# Reading a nanobody interface with an O-methyltransferase domain-containing protein

The target was an O-methyltransferase domain-containing protein from Nitrososphaerota.

Target sequence: MLAALKTNKPVSAEEGGGAETIFDQAKSKEKIEEIKKFTHSMHGVSIGPAMALAESFDFSKYRKMVDIGGGSGVYCIEVVKRNPNISAVVLDLEPVCKVAQEYIGKFNLQDKIQTTPLDFWKEPLPSGYDVAFLSHILHDYDQDKDTFLLKKICNGLNNDGVVLISEWLINDEKTGPPPSALMGLNMIVESYGGRNYSFAEISKMLKIAGFKRIEKRPLATPAELIVGYKS

Starting nanobody, numbered sequentially along the chain: QVQLVESGGGLVRPGGSLRLSCAASGSISRLDYMGWYRQAPGKQRELVARIFRIGVLLYADSVKGRFTISRDNAKNAVYLQMNSLKPEDTAVYYCNAVDQRYGTYEYWGQGTQVTVSS

The two are predicted to dock like this:
Amino acid sequence: MLAALKTNKPVSAEEGGGAETIFDQAKSKEKIEEIKKFTHSMHGVSIGPAMALAESFDFSKYRKMVDIGGGSGVYCIEVVKRNPNISAVVLDLEPVCKVAQEYIGKFNLQDKIQTTPLDFWKEPLPSGYDVAFLSHILHDYDQDKDTFLLKKICNGLNNDGVVLISEWLINDEKTGPPPSALMGLNMIVESYGGRNYSFAEISKMLKIAGFKRIEKRPLATPAELIVGYKS
Amino acid sequence: QVQLVESGGGLVRPGGSLRLSCAASGSISRLDYMGWYRQAPGKQRELVARIFRIGVLLYADSVKGRFTISRDNAKNAVYLQMNSLKPEDTAVYYCNAVDQRYGTYEYWGQGTQVTVSS
Repeated sequence: MLAALKTNKPVSAEEGGGAETIFDQAKSKEKIEEIKKFTHSMHGVSIGPAMALAESFDFSKYRKMVDIGGGSGVYCIEVVKRNPNISAVVLDLEPVCKVAQEYIGKFNLQDKIQTTPLDFWKEPLPSGYDVAFLSHILHDYDQDKDTFLLKKICNGLNNDGVVLISEWLINDEKTGPPPSALMGLNMIVESYGGRNYSFAEISKMLKIAGFKRIEKRPLATPAELIVGYKS
Repeated sequence: QVQLVESGGGLVRPGGSLRLSCAASGSISRLDYMGWYRQAPGKQRELVARIFRIGVLLYADSVKGRFTISRDNAKNAVYLQMNSLKPEDTAVYYCNAVDQRYGTYEYWGQGTQVTVSS
């Protein structure tokens, strides 16, 4: 996912492959620093949408949130700040989680928000949560991978849980992301064979994954929120 | 510093059960998560189960439904109940704990051997 941001190739270069050399170690360190730099950039871009989520969605019925590919943790931070009964876990790659720990610490939210390094394509997802959140994750991958991920999320949700998806959706007008975010994101989206989705396409994947009721709501233009209820 | 000591390993028949314990030298109530990893000979260490302070759980797919992680803050201990054991569960099991409040600090036990064979 984030690990191939700069290369337009599969993630194998970031995993180091077989025997590691001094040259391979230097490249791995450079990629880690680029991942951290991107994570900091996305934090700034995401503050507005994160505040909008925390204000507009009613979290009062929920206690435990998991942020899948949660980056710097900005959504968890803003949700917990406004909804003190929520506790959360940010799931991402290790260098991303280290950036998230910095931001969580700045707000003194270490008791409410945890991180865990996890490659959610290769490793199992957690269970026992009420809310799963995905921001700009689905458009990085193809529809089969996204449906598989959403099935894992549905299986891990408590009864009456929800999945919240923030995306820049396309329609017949083919609207794109803002120019400044596009410069940072272009290299990721174009590399992976992922695509921008319509609401109908995401709704279909959610229904296949087992979600029963699906809604779309405004969030912070151009981002929109899709809500999938498990029951 | 938190020291972790595993116990409860041993030899067991396929289909049998074991309960692993991980005793911590100090309070575990502030730790962000604790868990179990395992390493079979010639293989990389893999995550088995994790329990977060907030009660979210994580299980490897290969153990889901058979293993149960739990913790007891009063006893400063984490447990792994392992049921329906299979030969492929044979490994050294390591207790792990992570504290993220003021930087990331990881703690590891020495490991306990679990052998599943007829």

Every structure and binding outcome here came from prediction, and nothing was measured.

## CDR2 beside target Ser127

The first variant, p.Leu57Trp in the binder's CDR2 loop, was favored by the calculation over the starting design. Leu57 had made a backbone-to-backbone hydrogen bond with target Ser127. Tryptophan kept it and added packing against target Ser127 and Gly128, while binder Val56 gained contact with target Tyr129. Glycine leaves the backbone exposed, which probably gave the broad indole ring a surface to rest on. This variant became the baseline.

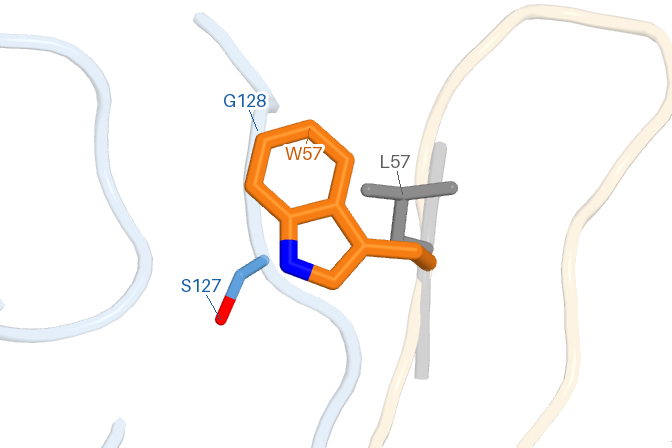
The p.Leu57Trp change, with the old side chain in gray, the new one in orange, and target Ser127 and Gly128 in blue. In every panel, a dashed line is a polar contact in that particular model; the discussion ignores those that don't recur across predictions.

## CDR3 near target Gln101 and Thr115

With p.Gln100Thr in CDR3, predicted affinity stayed about level, and the baseline was kept. Binder Gln100 had rested against target Gln101 and hydrogen-bonded to target Thr115, including its backbone. The shorter threonine retained only the packing, suggesting that the hydrogen bonds were dispensable here.

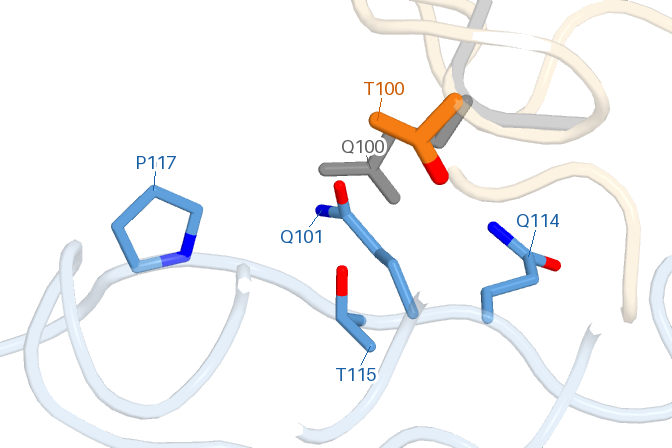
The p.Gln100Thr change beside target Gln101, Gln114, Thr115 and Pro117.

At the same position, p.Gln100Leu gave a poorer predicted binder and was dropped. Leucine's side chain cannot form hydrogen bonds, and it only grazed target Gln101 and Thr115. Compared with threonine, it had given up the packing as well, and that combined loss may explain the difference.

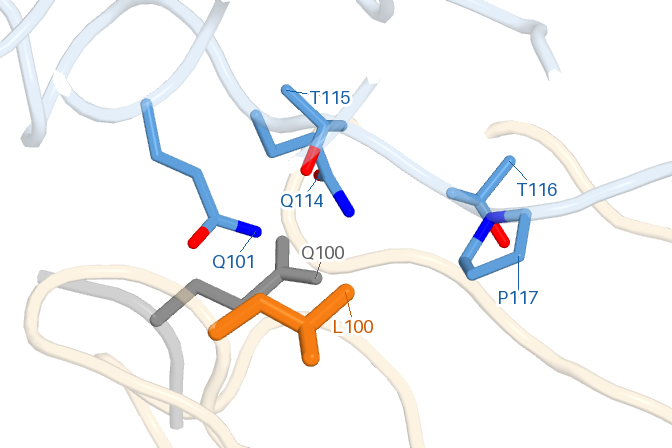
The p.Gln100Leu change with target Gln101 and Gln114 through Pro117.

## CDR1 and CDR2 along the target's strands and loops

In CDR2, p.Leu58Met left the modelled interaction about as strong as before and was not adopted. Leucine had touched target Pro126, and the flexible methionine also reached target Leu118 and Pro124. Binder Gln100, however, stopped packing against target Gln101, perhaps offsetting the wider contact.

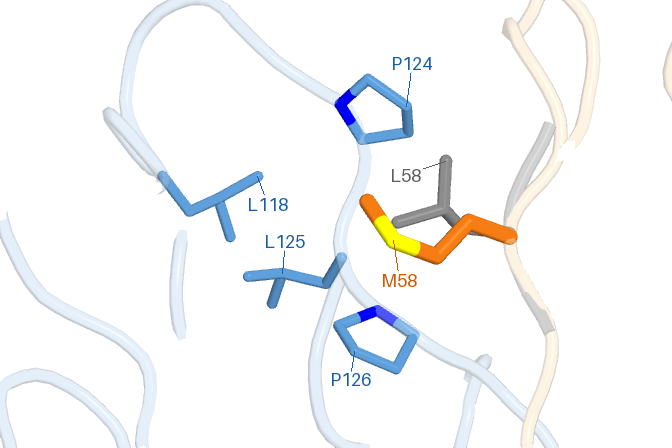
The p.Leu58Met change among target Leu118, Pro124, Leu125 and Pro126.

The calculation had no clear preference for p.Asp32Asn in CDR1, so aspartate stayed. Asparagine preserved the packing and backbone hydrogen bond with target Gln114, suggesting that the negative charge was unnecessary. Binder Tyr33 lost contact with target Thr116, and binder Arg53 lost hydrogen bonds to target Gln110 and Gln114, at no apparent net cost.

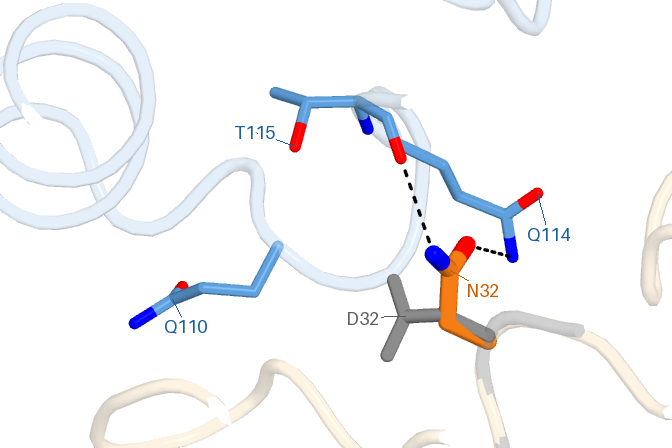
The p.Asp32Asn change near target Gln110, Gln114 and Thr115.

The CDR2 variant p.Tyr59Leu was a comparable predicted binder and was set aside. Either side chain merely brushed target Pro124. Elsewhere, binder Leu58 lost its packing with target Pro126, and binder Gln100 lost its packing with target Gln101 and its bond to the target Thr115 backbone. The contacts did not explain why these losses were tolerated.

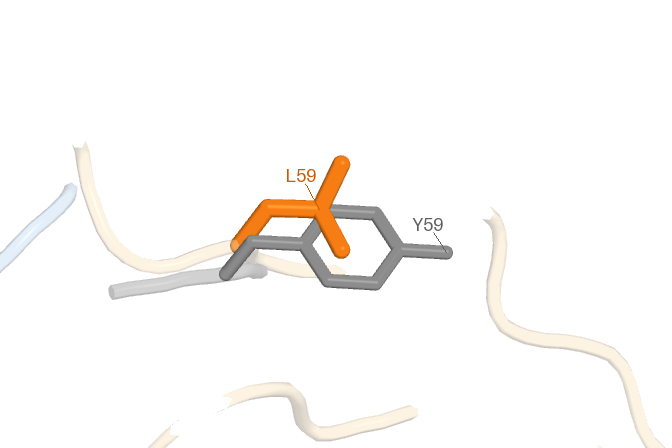
The p.Tyr59Leu change, with no target residue near enough to be drawn.

Predicted affinity held roughly steady with p.Arg30Ser in CDR1, which was not carried forward. Arginine had formed a salt bridge with target Asp111, whereas serine found no lasting contact. Binder Tyr33 also lost contact with target Thr116, and binder Gln100 its bond to the target Thr115 backbone. Salt bridges compete with hydration, so this one may have contributed little overall.

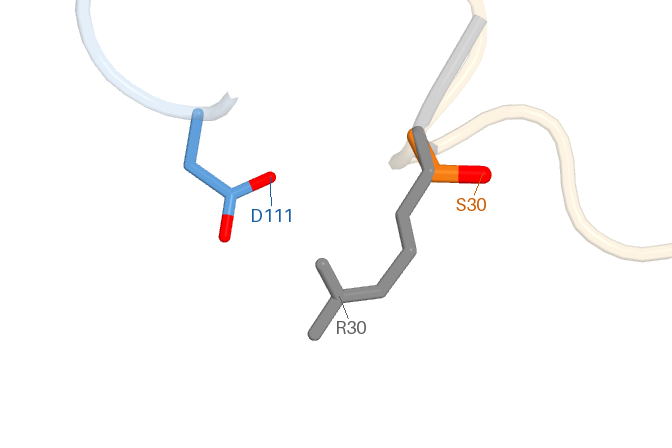
The p.Arg30Ser change alongside target Asp111.

Back at binder position 32, p.Asp32Tyr was disfavored by the calculation and discarded. Tyrosine kept the contacts with target Gln114 and added packing against target Gln110. However, binder Arg53 lost its hydrogen bonds to the backbones of target Gln110 and Asp111, along with its packing against Asp111. The bulky ring may have crowded that arginine out of place.

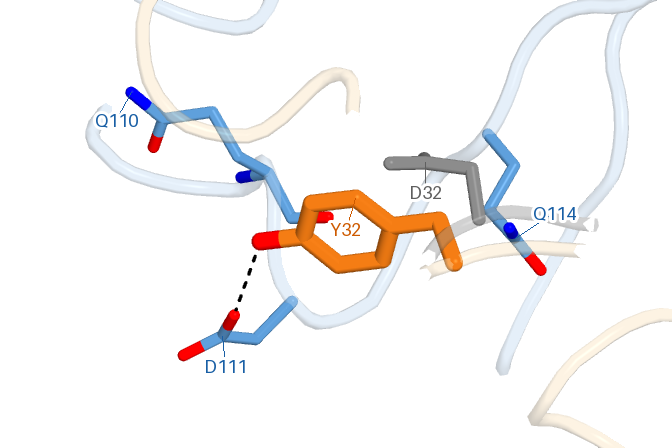
The p.Asp32Tyr change beside target Gln110, Asp111 and Gln114.

The CDR2 change p.Gly55Asp made little difference to predicted affinity, and glycine was retained. Glycine had scarcely reached target Lys64, while aspartate made a backbone hydrogen bond to it. No salt bridge appeared, so the added charge may have gone largely unused.

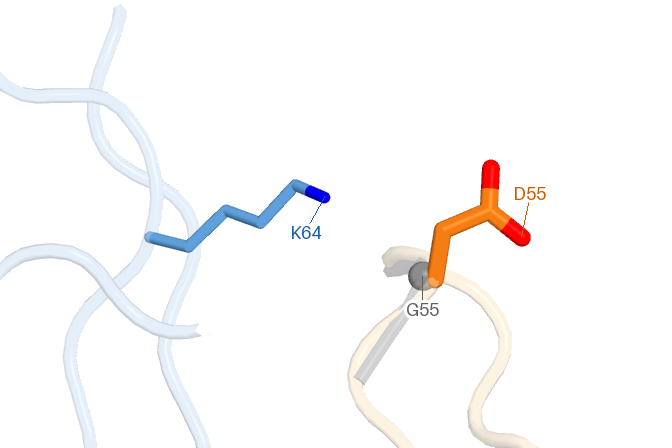
The p.Gly55Asp change next to target Lys64.

Returning to CDR1, p.Arg30Asn was neither favored nor disfavored by the calculation, and the baseline stood. Like serine, asparagine gave up the salt bridge to target Asp111 without a stable replacement. Their agreement supported the inference that this charge pair was optional.

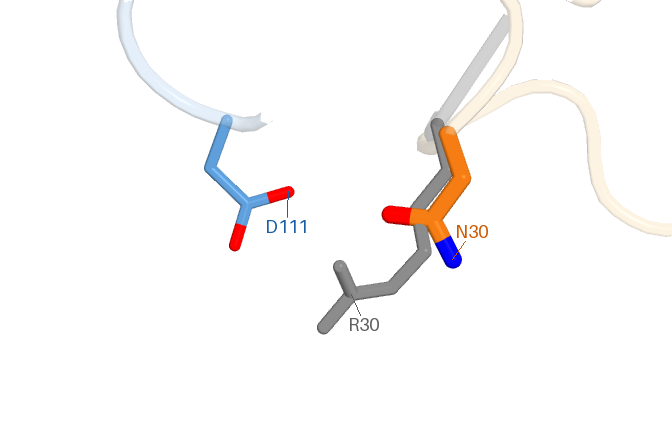
The p.Arg30Asn change shown with target Asp111.

The modelled interaction got weaker with p.Trp57Thr in CDR2, so tryptophan stayed. Threonine preserved the backbone bond with target Ser127 but lost the packing against target Ser127 and Gly128. Binder Ile54 traded a backbone hydrogen bond with target Gln114 for bonding and packing with target Lys64, and binder Tyr33 left target Thr116. Leucine and threonine both made the Ser127 bond, so tryptophan's advantage probably came from its ring.

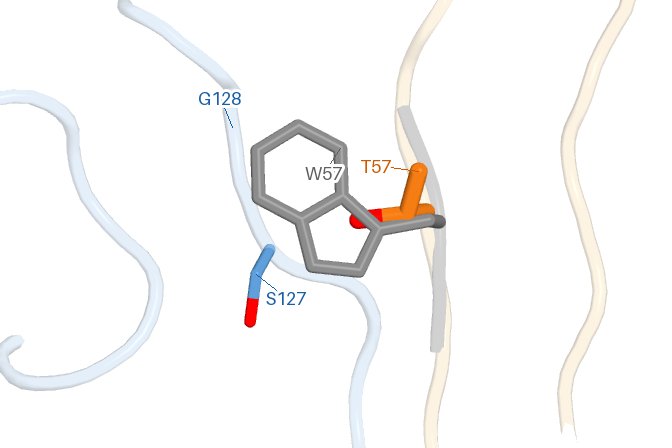
The p.Trp57Thr change against target Ser127 and Gly128.

Nearby in CDR2, p.Ile54Leu gave a similar predicted binder and was not kept. Both isomers touched target Ser87 and Gln114 and made a backbone hydrogen bond to the latter, but leucine exchanged target Ala88 and Val89 for Lys112 and Ile113. Binder Gly55 gained a backbone bond to target Lys64, while binder Arg53 lost packing with target Asp111 and its backbone bond to target Gln114. Moving the side chain's branch seemed to swap contacts of similar worth.

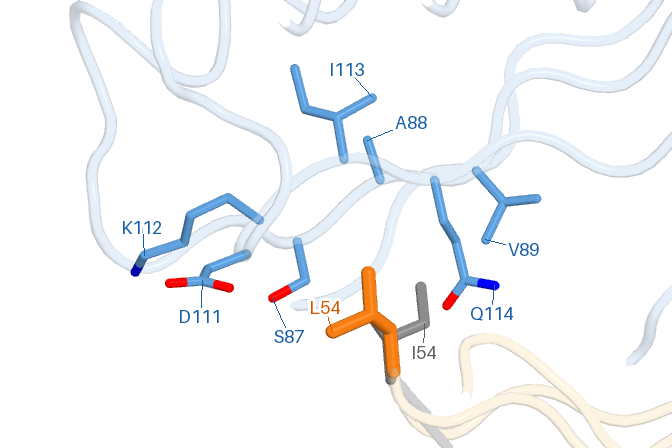
The p.Ile54Leu change with target Ser87 through Val89 and Asp111 through Gln114.

With p.Asp32Ser in CDR1, predicted affinity rose, and serine joined Trp57 in the baseline. It still packed against target Gln114 but lacked aspartate's backbone hydrogen bond. Binder Phe52 also lost contact with target Gln114, and binder Arg53 lost its bonds to target Gln110 and Gln114. These losses did not explain the gain. One possibility, consistent with asparagine and tyrosine, is that this spot suited a smaller side chain.

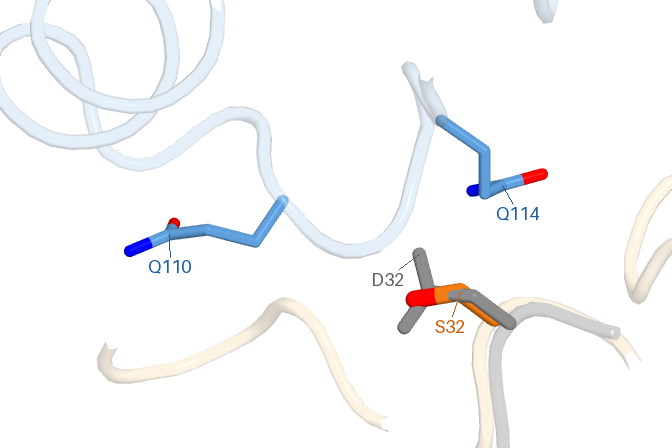
The p.Asp32Ser change near target Gln110 and Gln114.

The CDR2 variant p.Val56Leu was a better predicted binder than that baseline and replaced it. Valine had by then been packing against target Lys64 and Pro126, and the longer leucine also reached target Val89, Gly128 and Tyr129. It probably filled this largely nonpolar patch more completely. Binder Phe52 and Leu58 gained packing with target Pro126 and Leu125, respectively. In CDR3, Gln100 gained a hydrogen bond to target Gln101 as Thr104 lost one, and binder Arg101 left target Gln110.

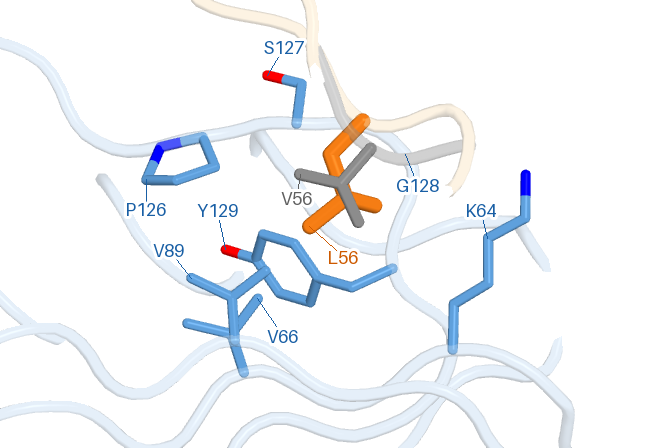
The p.Val56Leu change among target Lys64, Val66, Val89 and Pro126 through Tyr129.

## Farther along CDR3

The p.Tyr105Ile change left predicted affinity essentially unchanged and was not adopted. Neither tyrosine nor isoleucine made a persistent contact with the target, which probably explains why exchanging an aromatic side chain for an aliphatic one mattered so little.

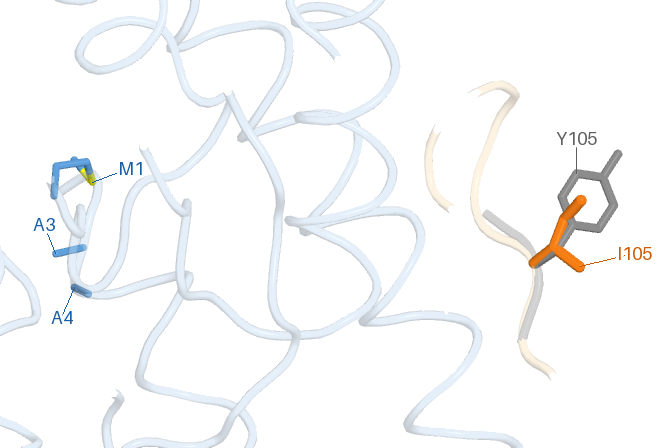
The p.Tyr105Ile change with target Met1, Ala3 and Ala4.

## The interface as a whole

The best design carried p.Asp32Ser/p.Val56Leu/p.Leu57Trp. It was a far better predicted binder than the starting nanobody, and its interface was modelled with confidence.

Final sequence: QVQLVESGGGLVRPGGSLRLSCAASGSISRLSYMGWYRQAPGKQRELVARIFRIGLWLYADSVKGRFTISRDNAKNAVYLQMNSLKPEDTAVYYCNAVDQRYGTYEYWGQGTQVTVSS

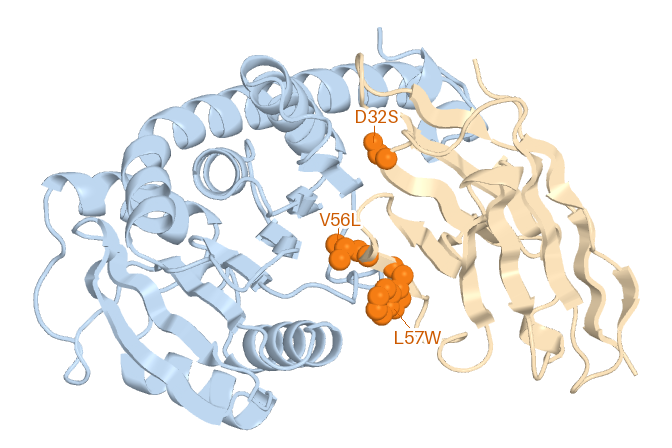
The final complex, with the target in pale blue, the binder in pale orange, and side chains that differ from the start as orange spheres.

The predictions favored a hydrophobic CDR2 spread over the target's Ser87–Val89 strand and Pro124–Tyr129 loop. The clearest preferences there were a longer aliphatic side chain at binder position 56 and a broad aromatic ring at 57. Binder Phe52, Ile54 and Leu58 completed this surface, with leucine tolerated at 54 and methionine at 58.

Along target Asp111–Thr116, the predictions favored a small serine at binder position 32. Binder Arg53 bonded to the backbone of target Asp111, and binder Tyr33 and Arg50 engaged target Thr116, although these residues, like Phe52, were never varied. A polar glutamine or threonine suited binder position 100, while the changes tried at 30, 55, 59 and 105 made little difference.

By these predictions, a binder should avoid a bulky ring at 32, leucine at 100, and a side chain at 57 too small to cover target Ser127 and Gly128.